Designing an antibody Fv against elongation factor 1-beta

A phenylalanine on a loop between two strands is the landmark of this site on the target, elongation factor 1-beta from candidate division MSBL1.

Target sequence: MSEVAVTLQIMPDGTEIDLDKLEEKVKKAIEVESLKREPVAFGLESLRVITVIPDASGGTDKIEEKILAIDGVQNVKVTDVRRLL

Starting Fv: VH: QVQLVQSGAEVKETGESLNISCKVSGNSFTDDYISWVRQMPGNGLEWMGRINPKNSITNYRPSFQGHVTISADKSTSTAYLQWRSLKASDTAMYYCARIGDPTPEDNGFVYAMDIWGQGTMVTVSS VL: EIVMTQSPLTLPVTPGAPASISCRSSQSLLESNGYNFLDWYLQKPGQSPQLLIYLDNNRFSGVPDRFSGSGSGTDFTLKISRVEAEDVGVYYCMQSIYSQDFGQGTRLEIK

Here is the predicted structure of the unmutated complex.
Amino acid sequence: MSEVAVTLQIMPDGTEIDLDKLEEKVKKAIEVESLKREPVAFGLESLRVITVIPDASGGTDKIEEKILAIDGVQNVKVTDVRRLL
Amino acid sequence: QVQLVQSGAEVKETGESLNISCKVSGNSFTDDYISWVRQMPGNGLEWMGRINPKNSITNYRPSFQGHVTISADKSTSTAYLQWRSLKASDTAMYYCARIGDPTPEDNGFVYAMDIWGQGTMVTVSS
Amino acid sequence: EIVMTQSPLTLPVTPGAPASISCRSSQSLLESNGYNFLDWYLQKPGQSPQLLIYLDNNRFSGVPDRFSGSGSGTDFTLKISRVEAEDVGVYYCMQSIYSQDFGQGTRLEIK
Repeated sequence: MSEVAVTLQIMPDGTEIDLDKLEEKVKKAIEVESLKREPVAFGLESLRVITVIPDASGGTDKIEEKILAIDGVQNVKVTDVRRLL
Repeated sequence: QVQLVQSGAEVKETGESLNISCKVSGNSFTDDYISWVRQMPGNGLEWMGRINPKNSITNYRPSFQGHVTISADKSTSTAYLQWRSLKASDTAMYYCARIGDPTPEDNGFVYAMDIWGQGTMVTVSS
Repeated sequence: EIVMTQSPLTLPVTPGAPASISCRSSQSLLESNGYNFLDWYLQKPGQSPQLLIYLDNNRFSGVPDRFSGSGSGTDFTLKISRVEAEDVGVYYCMQSIYSQDFGQGTRLEIK
């Protein structure tokens, strides 16, 4: 089965959120291939996360739901989906 | 359509308290930030601070820290700018503005002050 | 705090002529993601400010294509290709990296 790389952009609730702890929570909720912080404006940052899931998993809705359930996450969106191999 | 409607003009005296409001309609109040901008008579724009209505976390320009309080009420979709004790130098036009996604896609990760209230004139006499 | 400096402060323009407004920042507004965090606003007489341009060169919805933004780092320009009477007002640049610092404004006037 082929795999897909899914890029997520995760917006924390605000600048007061401890991003180190938020990153740890994200790593517990999903398999993280890479994670980095990106500026978005007004002193706010987002997390850009790449995860790998099976192509047959039926889309990204489940990983989006897992991320939205994390305390300290305001929003999440899928910004890229690429087939591997 | 998102709209920000501010409370009416105020004429106050120094030392009085004041609370002006900014009611948000047309989408979820907790999805975007609300900021306050001051314009003193004959002068330019000056950002005062913002609030995240979801969790009430605020950030202030240091010069306004401790002088004003920014707050929000989720049940009425309203943000507030409050003074405990007005000074004559508080005479100004006050705008609220949404910090939201200005892009057509509305992806939620590009931010600008894209929607503004009509302004509240505050006049403080000594 | 980032000092934002606009020039000119007053810009009289003949109707139909081009206009150009400069904005300089005391430090770079270009971030590691390749965006310049510089927005432009217009405040028409008696009105609230309105967003014109976000992230240096992106027109906000409903803004006529005669408005364009350009620049990078510390030097930015707002151009109006052909000024119309409805363009009268005060133009502000604003940096959006940390807090928001506005330029002092450029008053566009029809002469």

Every structure and effect described here comes from computational prediction, not measurement. Numbering is sequential along each chain, and binder residues are marked heavy or light.

At the start, target F42 sits between the two chains, among heavy R50, I99, Y111 and M113 and light M94, S96 and Q100. Heavy F109 lies across the target's strands, CDR-H2 meets the loop around target D13, and CDR-L1 covers target P39. Each trial edits the running best, initially this design.

1. Q: What does heavy I99E+G108L with light S96L do? A: It is predicted to be very damaging. Heavy I99 and light S96 both lie against target F42, while heavy G108 has no stable contact. A charge and extra bulk may disrupt the ring's pocket, but the variant cannot be placed reliably, so the cause is uncertain.

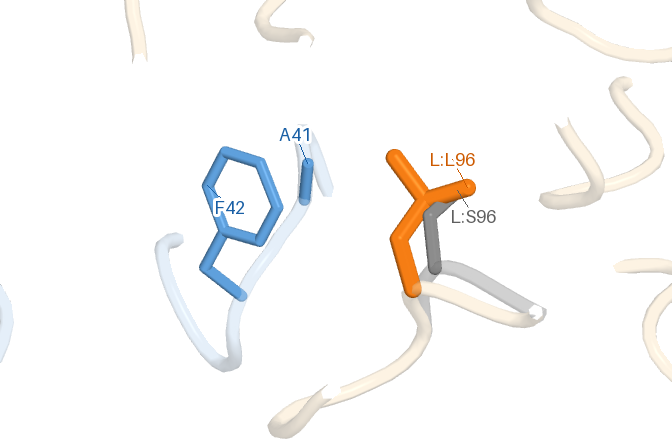
Light S96L is shown beside target A41 and F42, with the old side chain gray, the new one orange and the target's residues blue. Throughout, dashed lines are the polar contacts of just the one model drawn; some don't hold up in repeat predictions, and the text doesn't count them.

2. Q: How does heavy R50K+N107T with light S96Y fare? A: It is computed to be highly unfavorable. Heavy R50 and light S96 originally hydrogen-bond to the backbone of target F42, and heavy N107 touches target K77. No dependable pose emerges, perhaps because two sides of the pocket change at once.

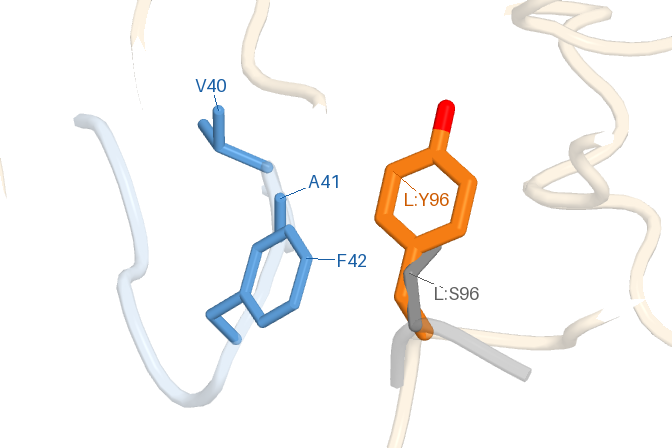
Light S96Y is shown with target V40, A41 and F42.

3. Q: What follows from heavy Y33F+T103G? A: The pair is predicted to be tolerated, with no clear change, and is not kept. Without the hydroxyl, heavy F33 loses hydrogen bonds to target D13 and Q74 but still rests on L44. Heavy position 103 stays off the target. New contacts, including a salt bridge from heavy D101 to target K77, may offset the losses.

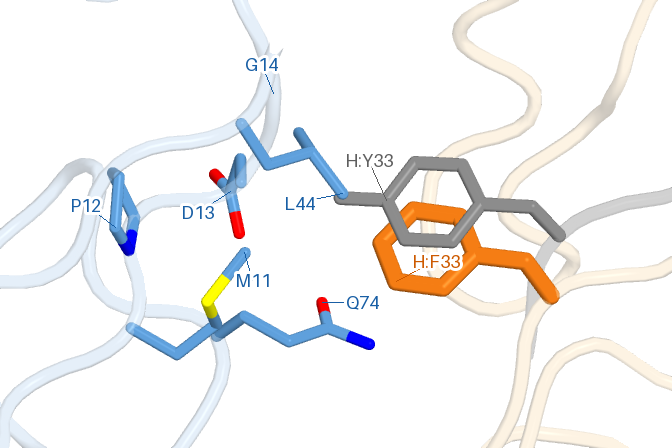
Heavy Y33F is shown with target D13, L44 and Q74.

4. Q: What about heavy N55K with light F37V? A: This is predicted to weaken binding. The light F37 ring spans target P39, V40 and A41, whereas valine reaches only A41. That lost coverage is a plausible cause, although heavy K55 also gives up a marginal contact with target D13.

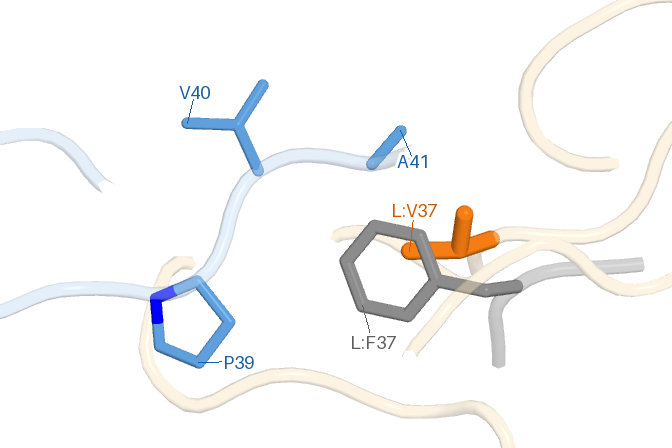
Light F37V is shown with target P39, V40 and A41.

5. Q: What does heavy N52H+I99W with light F37M do? A: The set is predicted to be severely damaging. It replaces a hydrogen-bond partner of target D13, a neighbor of F42 and the ring covering P39. Tryptophan may overfill the pocket, but there is no trustworthy pose to check.

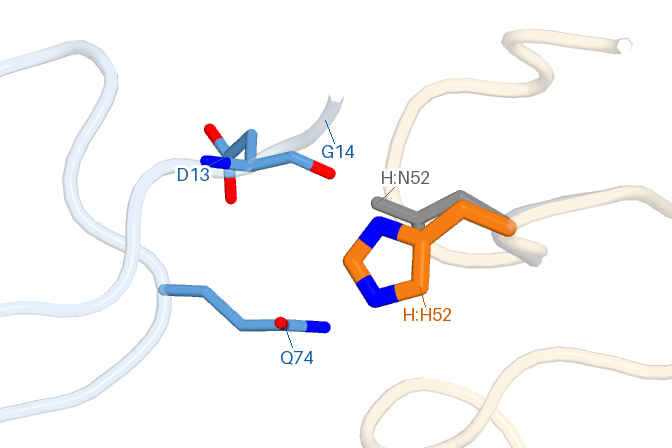
Heavy N52H is laid onto the earlier pose beside target D13, G14 and Q74.

6. Q: How does heavy N52D+I57L with light Y98R fare? A: It is computed to be unfavorable. Heavy D52 shifts its hydrogen bonding from target D13 to T15 and brings a negative charge near E16, which may repel it. Heavy L57 keeps the contact with target E16, and light R98 settles against target G43.

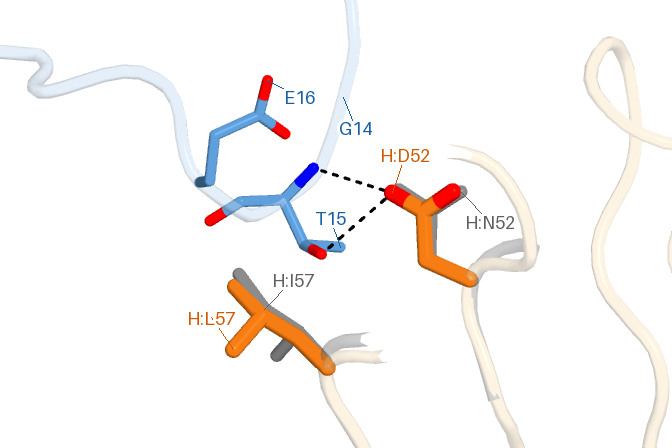
Heavy N52D+I57L is shown with target T15 and E16, the old binder laid onto the new pose.

7. Q: What comes of heavy Y33R+N55S+Y111V? A: Binding is predicted to weaken sharply. Heavy Y33 originally touches target L44, and heavy Y111 covers target M11, V40 and F42. Losing both rings may leave this hydrophobic surface poorly covered, though the new contacts cannot be modelled with confidence.

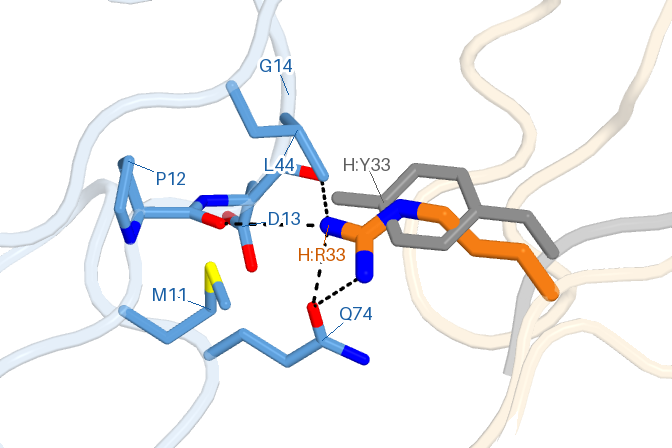
Heavy Y33R is shown with target D13, L44 and Q74.

8. Q: What about heavy F109S with light S32F? A: The pair is computed to be very unfavorable. Heavy F109 spans target Q9 to M11 and N75 to K77, while light S32 only grazes target P39. A small, polar serine probably cannot replace that ring, but no reliable pose results and neither edit is isolated.

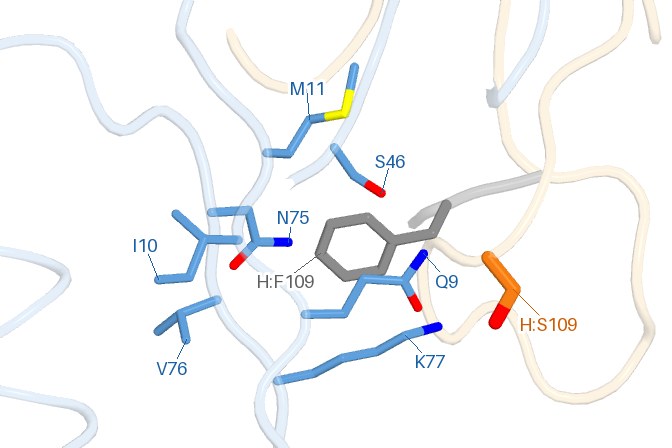
Heavy F109S is laid onto the earlier pose beside target Q9, M11, N75 and K77.

9. Q: What does heavy N55G+I57P+Y111D do? A: It is predicted to be highly damaging. Aspartate puts a charge where heavy Y111 meets hydrophobic target M11, V40 and F42, while glycine and proline may reshape CDR-H2. With no credible pose, both explanations remain open.

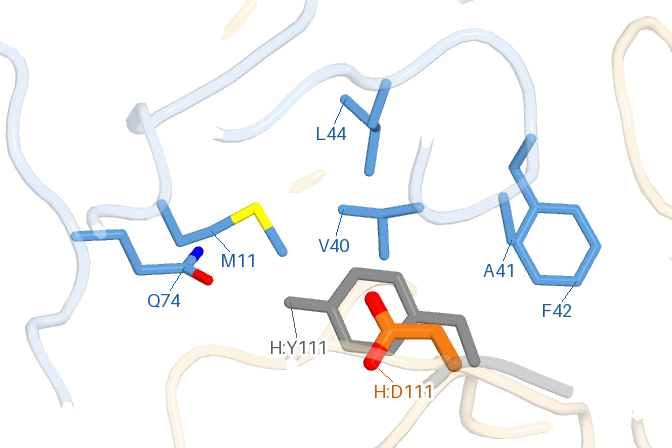
Heavy Y111D is shown with target M11, V40 and F42.

10. Q: How does heavy Y111L with light Q100A fare? A: It is predicted to be tolerated, roughly matching the running best without replacing it. Heavy L111 loses target M11 but keeps V40 and F42. Light A100 still touches target F42, and heavy W47 joins it, suggesting that the pocket can adjust to some smaller nonpolar residues.

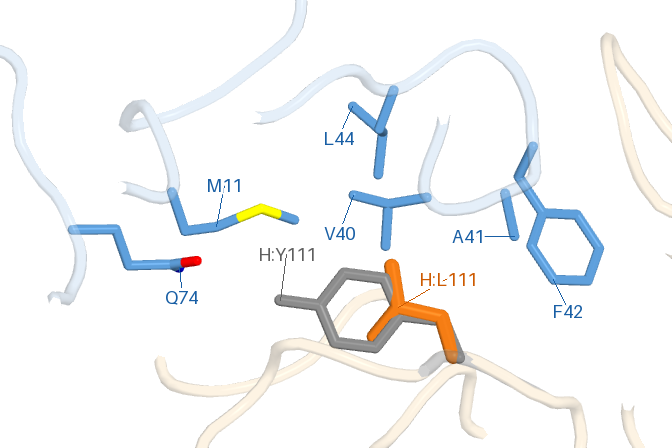
Heavy Y111L is shown with target M11, V40 and F42.

11. Q: What comes of heavy D32N+T103G+N107E? A: It is predicted to be advantageous and becomes the running best. Where heavy N107 rests against target K77, heavy E107 makes a backbone hydrogen bond, and heavy D101 gains a salt bridge to the same lysine. Heavy positions 32 and 103 have no stable contact before or after. The bridge also appears in trial 3, so glycine may help CDR-H3 adjust, but no single edit can be credited.

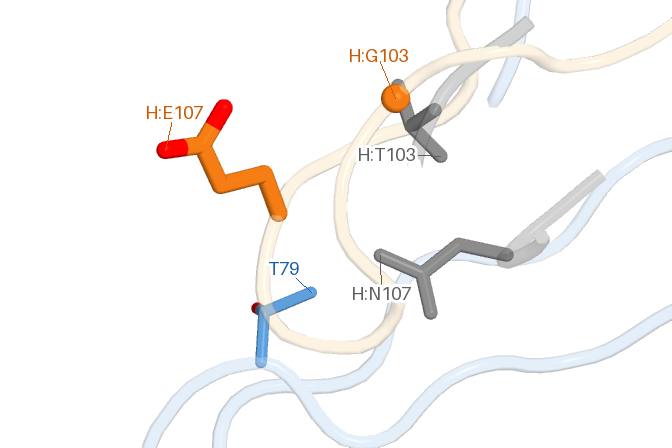
Heavy T103G+N107E is shown with target T79, the old binder laid onto the new pose.

12. Q: What follows from heavy N52P+K54D with light Y98W? A: These edits are predicted to weaken binding greatly. Target D13 loses both its hydrogen bond with heavy N52 and its salt bridge with heavy K54, and neither replacement holds a contact. Proline lacks a donor and aspartate matches the loop's negative charge, which probably outweighs light W98 meeting target G43.

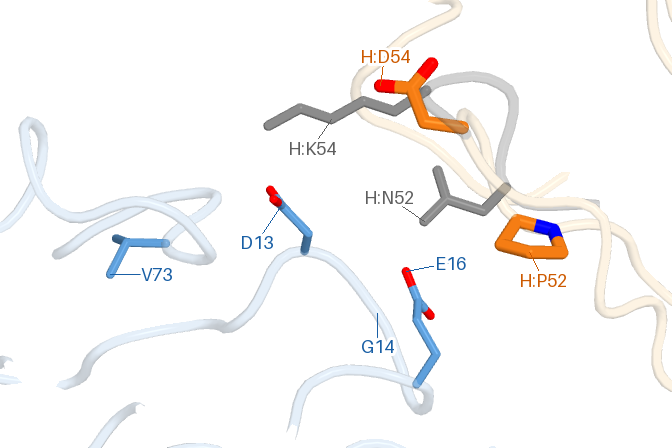
Heavy N52P+K54D is shown with target D13, E16 and V73.

13. Q: What about heavy Y33F+I57L? A: The pair is predicted to strengthen binding and is carried forward. In this running best, heavy Y33 only rests on target L44, so phenylalanine can do the same job. Heavy L57 eases away from target E16, while heavy W47, R50 and N52 gain contacts with target F42, L44 and Q74, respectively. Both edits appear in earlier trials without a gain, so the benefit seems to depend on context.

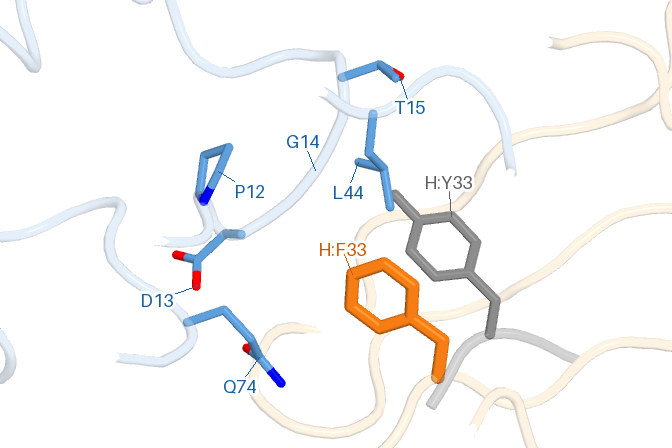
Heavy Y33F is shown with target D13, T15, L44 and Q74.

14. Q: What does heavy T58N+F109T+Y111I do? A: It is computed to be unfavorable. Heavy T109 hydrogen-bonds to target Q9 and touches M11 but leaves N75 to K77. Heavy I111 keeps target V40 and F42 while losing M11 and L44, and heavy N58 drops a faint contact with target E16. The new polar bonds apparently cannot replace broad aromatic coverage.

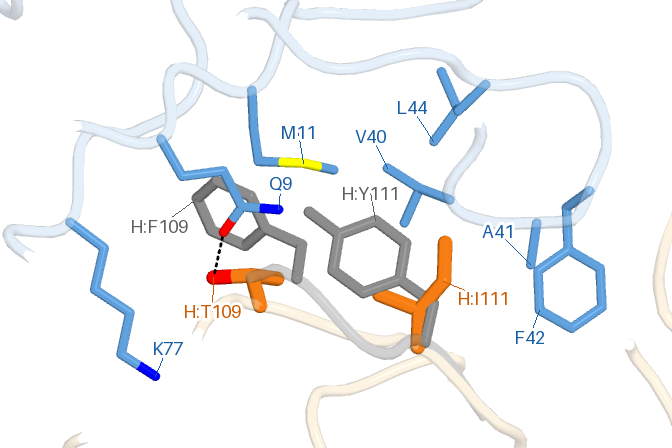
Heavy F109T+Y111I is shown with target Q9, M11, F42 and K77.

15. Q: How does heavy N55S+D106G with light S99R fare? A: It is predicted to be very damaging. Heavy S55 touches target D13 without the former hydrogen bond, and the heavy K54 salt bridge disappears, which may explain the decline. Heavy position 106 stays peripheral, and light position 99 has no stable contact either way.

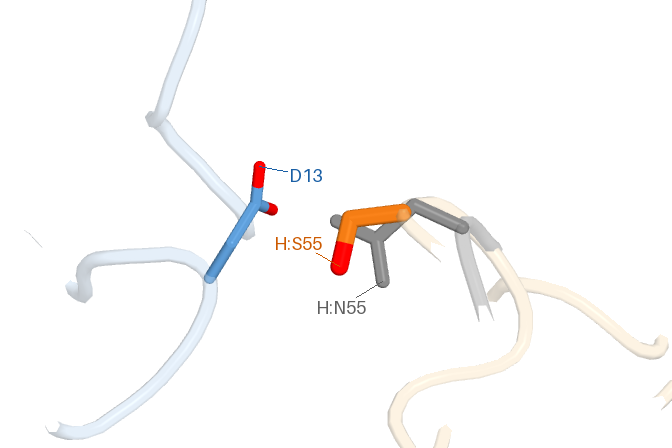
Heavy N55S is shown with target D13.

16. Q: What comes of heavy Y111L with light S99R? A: Binding is predicted to weaken greatly. Heavy Y111 now covers target M11, V40, F42 and L44, and the variant has no reliable pose. Leucine is tolerated in trial 10, so suspicion falls on the arginine, although the backgrounds differ.

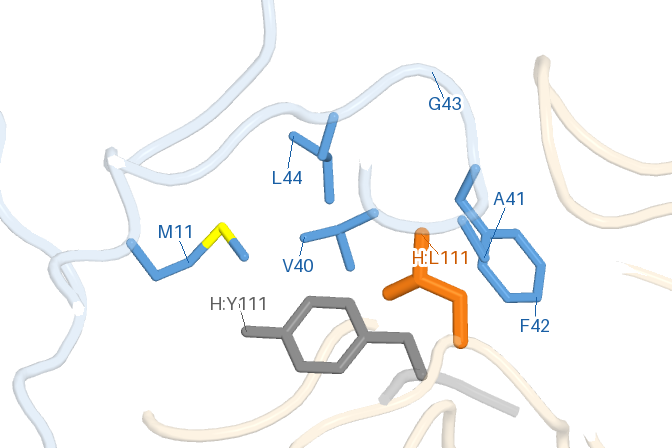
Heavy Y111L is laid onto the earlier pose beside target M11, V40, F42 and L44.

17. Q: What follows from heavy D106G with light Y98E+S99R? A: The set is computed to be highly unfavorable. Light E98 moves against target G43, heavy G106 stays peripheral, and heavy W47 and R50 lose their packing with target F42 and L44. Light S99R again accompanies a large loss, though it makes no contact that would explain one.

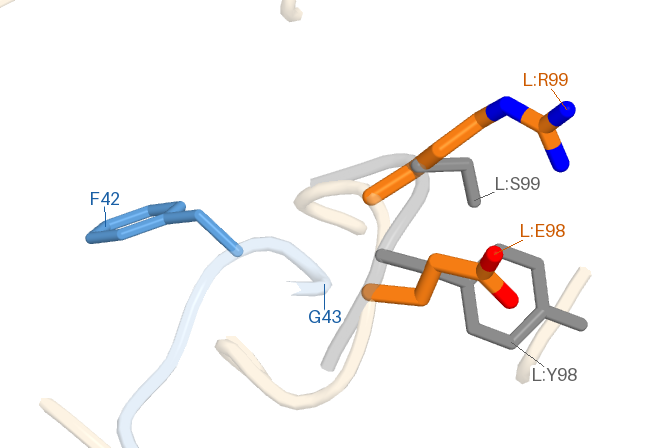
Light Y98E+S99R is shown with target F42 and G43.

18. Q: What about heavy L57S+E107P with light S32F? A: It is predicted to be severely damaging. Heavy S57 gains a hydrogen bond to target E16, and light F32 covers target E38 and P39. However, heavy P107 trades the backbone bond to target K77 for contact with T79, and bonds to target D13 and Q74 are lost elsewhere. Proline may distort CDR-H3, though its effect is not isolated.

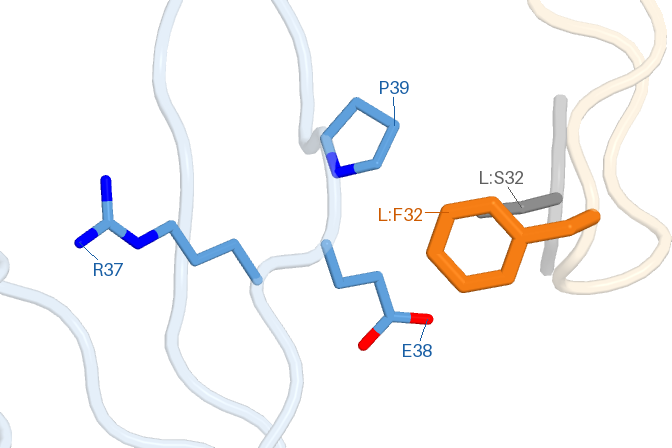
Light S32F is shown with target R37, E38 and P39, the old binder laid onto the new pose.

The overall best comes from trial 13 and carries heavy D32N+Y33F+I57L+T103G+N107E with the light chain unchanged. It is computed to be far more favorable than the start, with moderate confidence in its interface.

Final Fv: VH: QVQLVQSGAEVKETGESLNISCKVSGNSFTDNFISWVRQMPGNGLEWMGRINPKNSLTNYRPSFQGHVTISADKSTSTAYLQWRSLKASDTAMYYCARIGDPGPEDEGFVYAMDIWGQGTMVTVSS VL: EIVMTQSPLTLPVTPGAPASISCRSSQSLLESNGYNFLDWYLQKPGQSPQLLIYLDNNRFSGVPDRFSGSGSGTDFTLKISRVEAEDVGVYYCMQSIYSQDFGQGTRLEIK

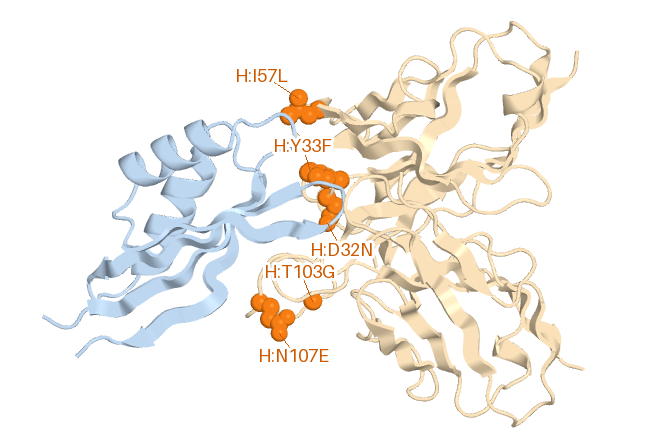
The final complex shows the target in pale blue and the binder in pale orange, with side chains that differ from the start as orange spheres.

The predictions favor a snug, largely nonpolar pocket for target F42, lined by heavy W47, I99, Y111 and M113 and light M94, with heavy R50 and a small light S96 bonding to the target backbone. They favor aromatic rings at heavy 109 across the strands, heavy 33 against target L44 and light 37 over target P39 to A41. Heavy 111 suits tyrosine, with leucine tolerated in one setting.

Around that core, they favor complementary polar groups: heavy N52, K54 and N55 at target D13, and heavy D101 plus the CDR-H3 backbone at target K77. Although the edits are tested only in combination, the predictions argue against added charge or bulk in the pocket, small residues at heavy 109, acids facing the target D13 loop, new prolines in the contacting loops, and arginine at light 99.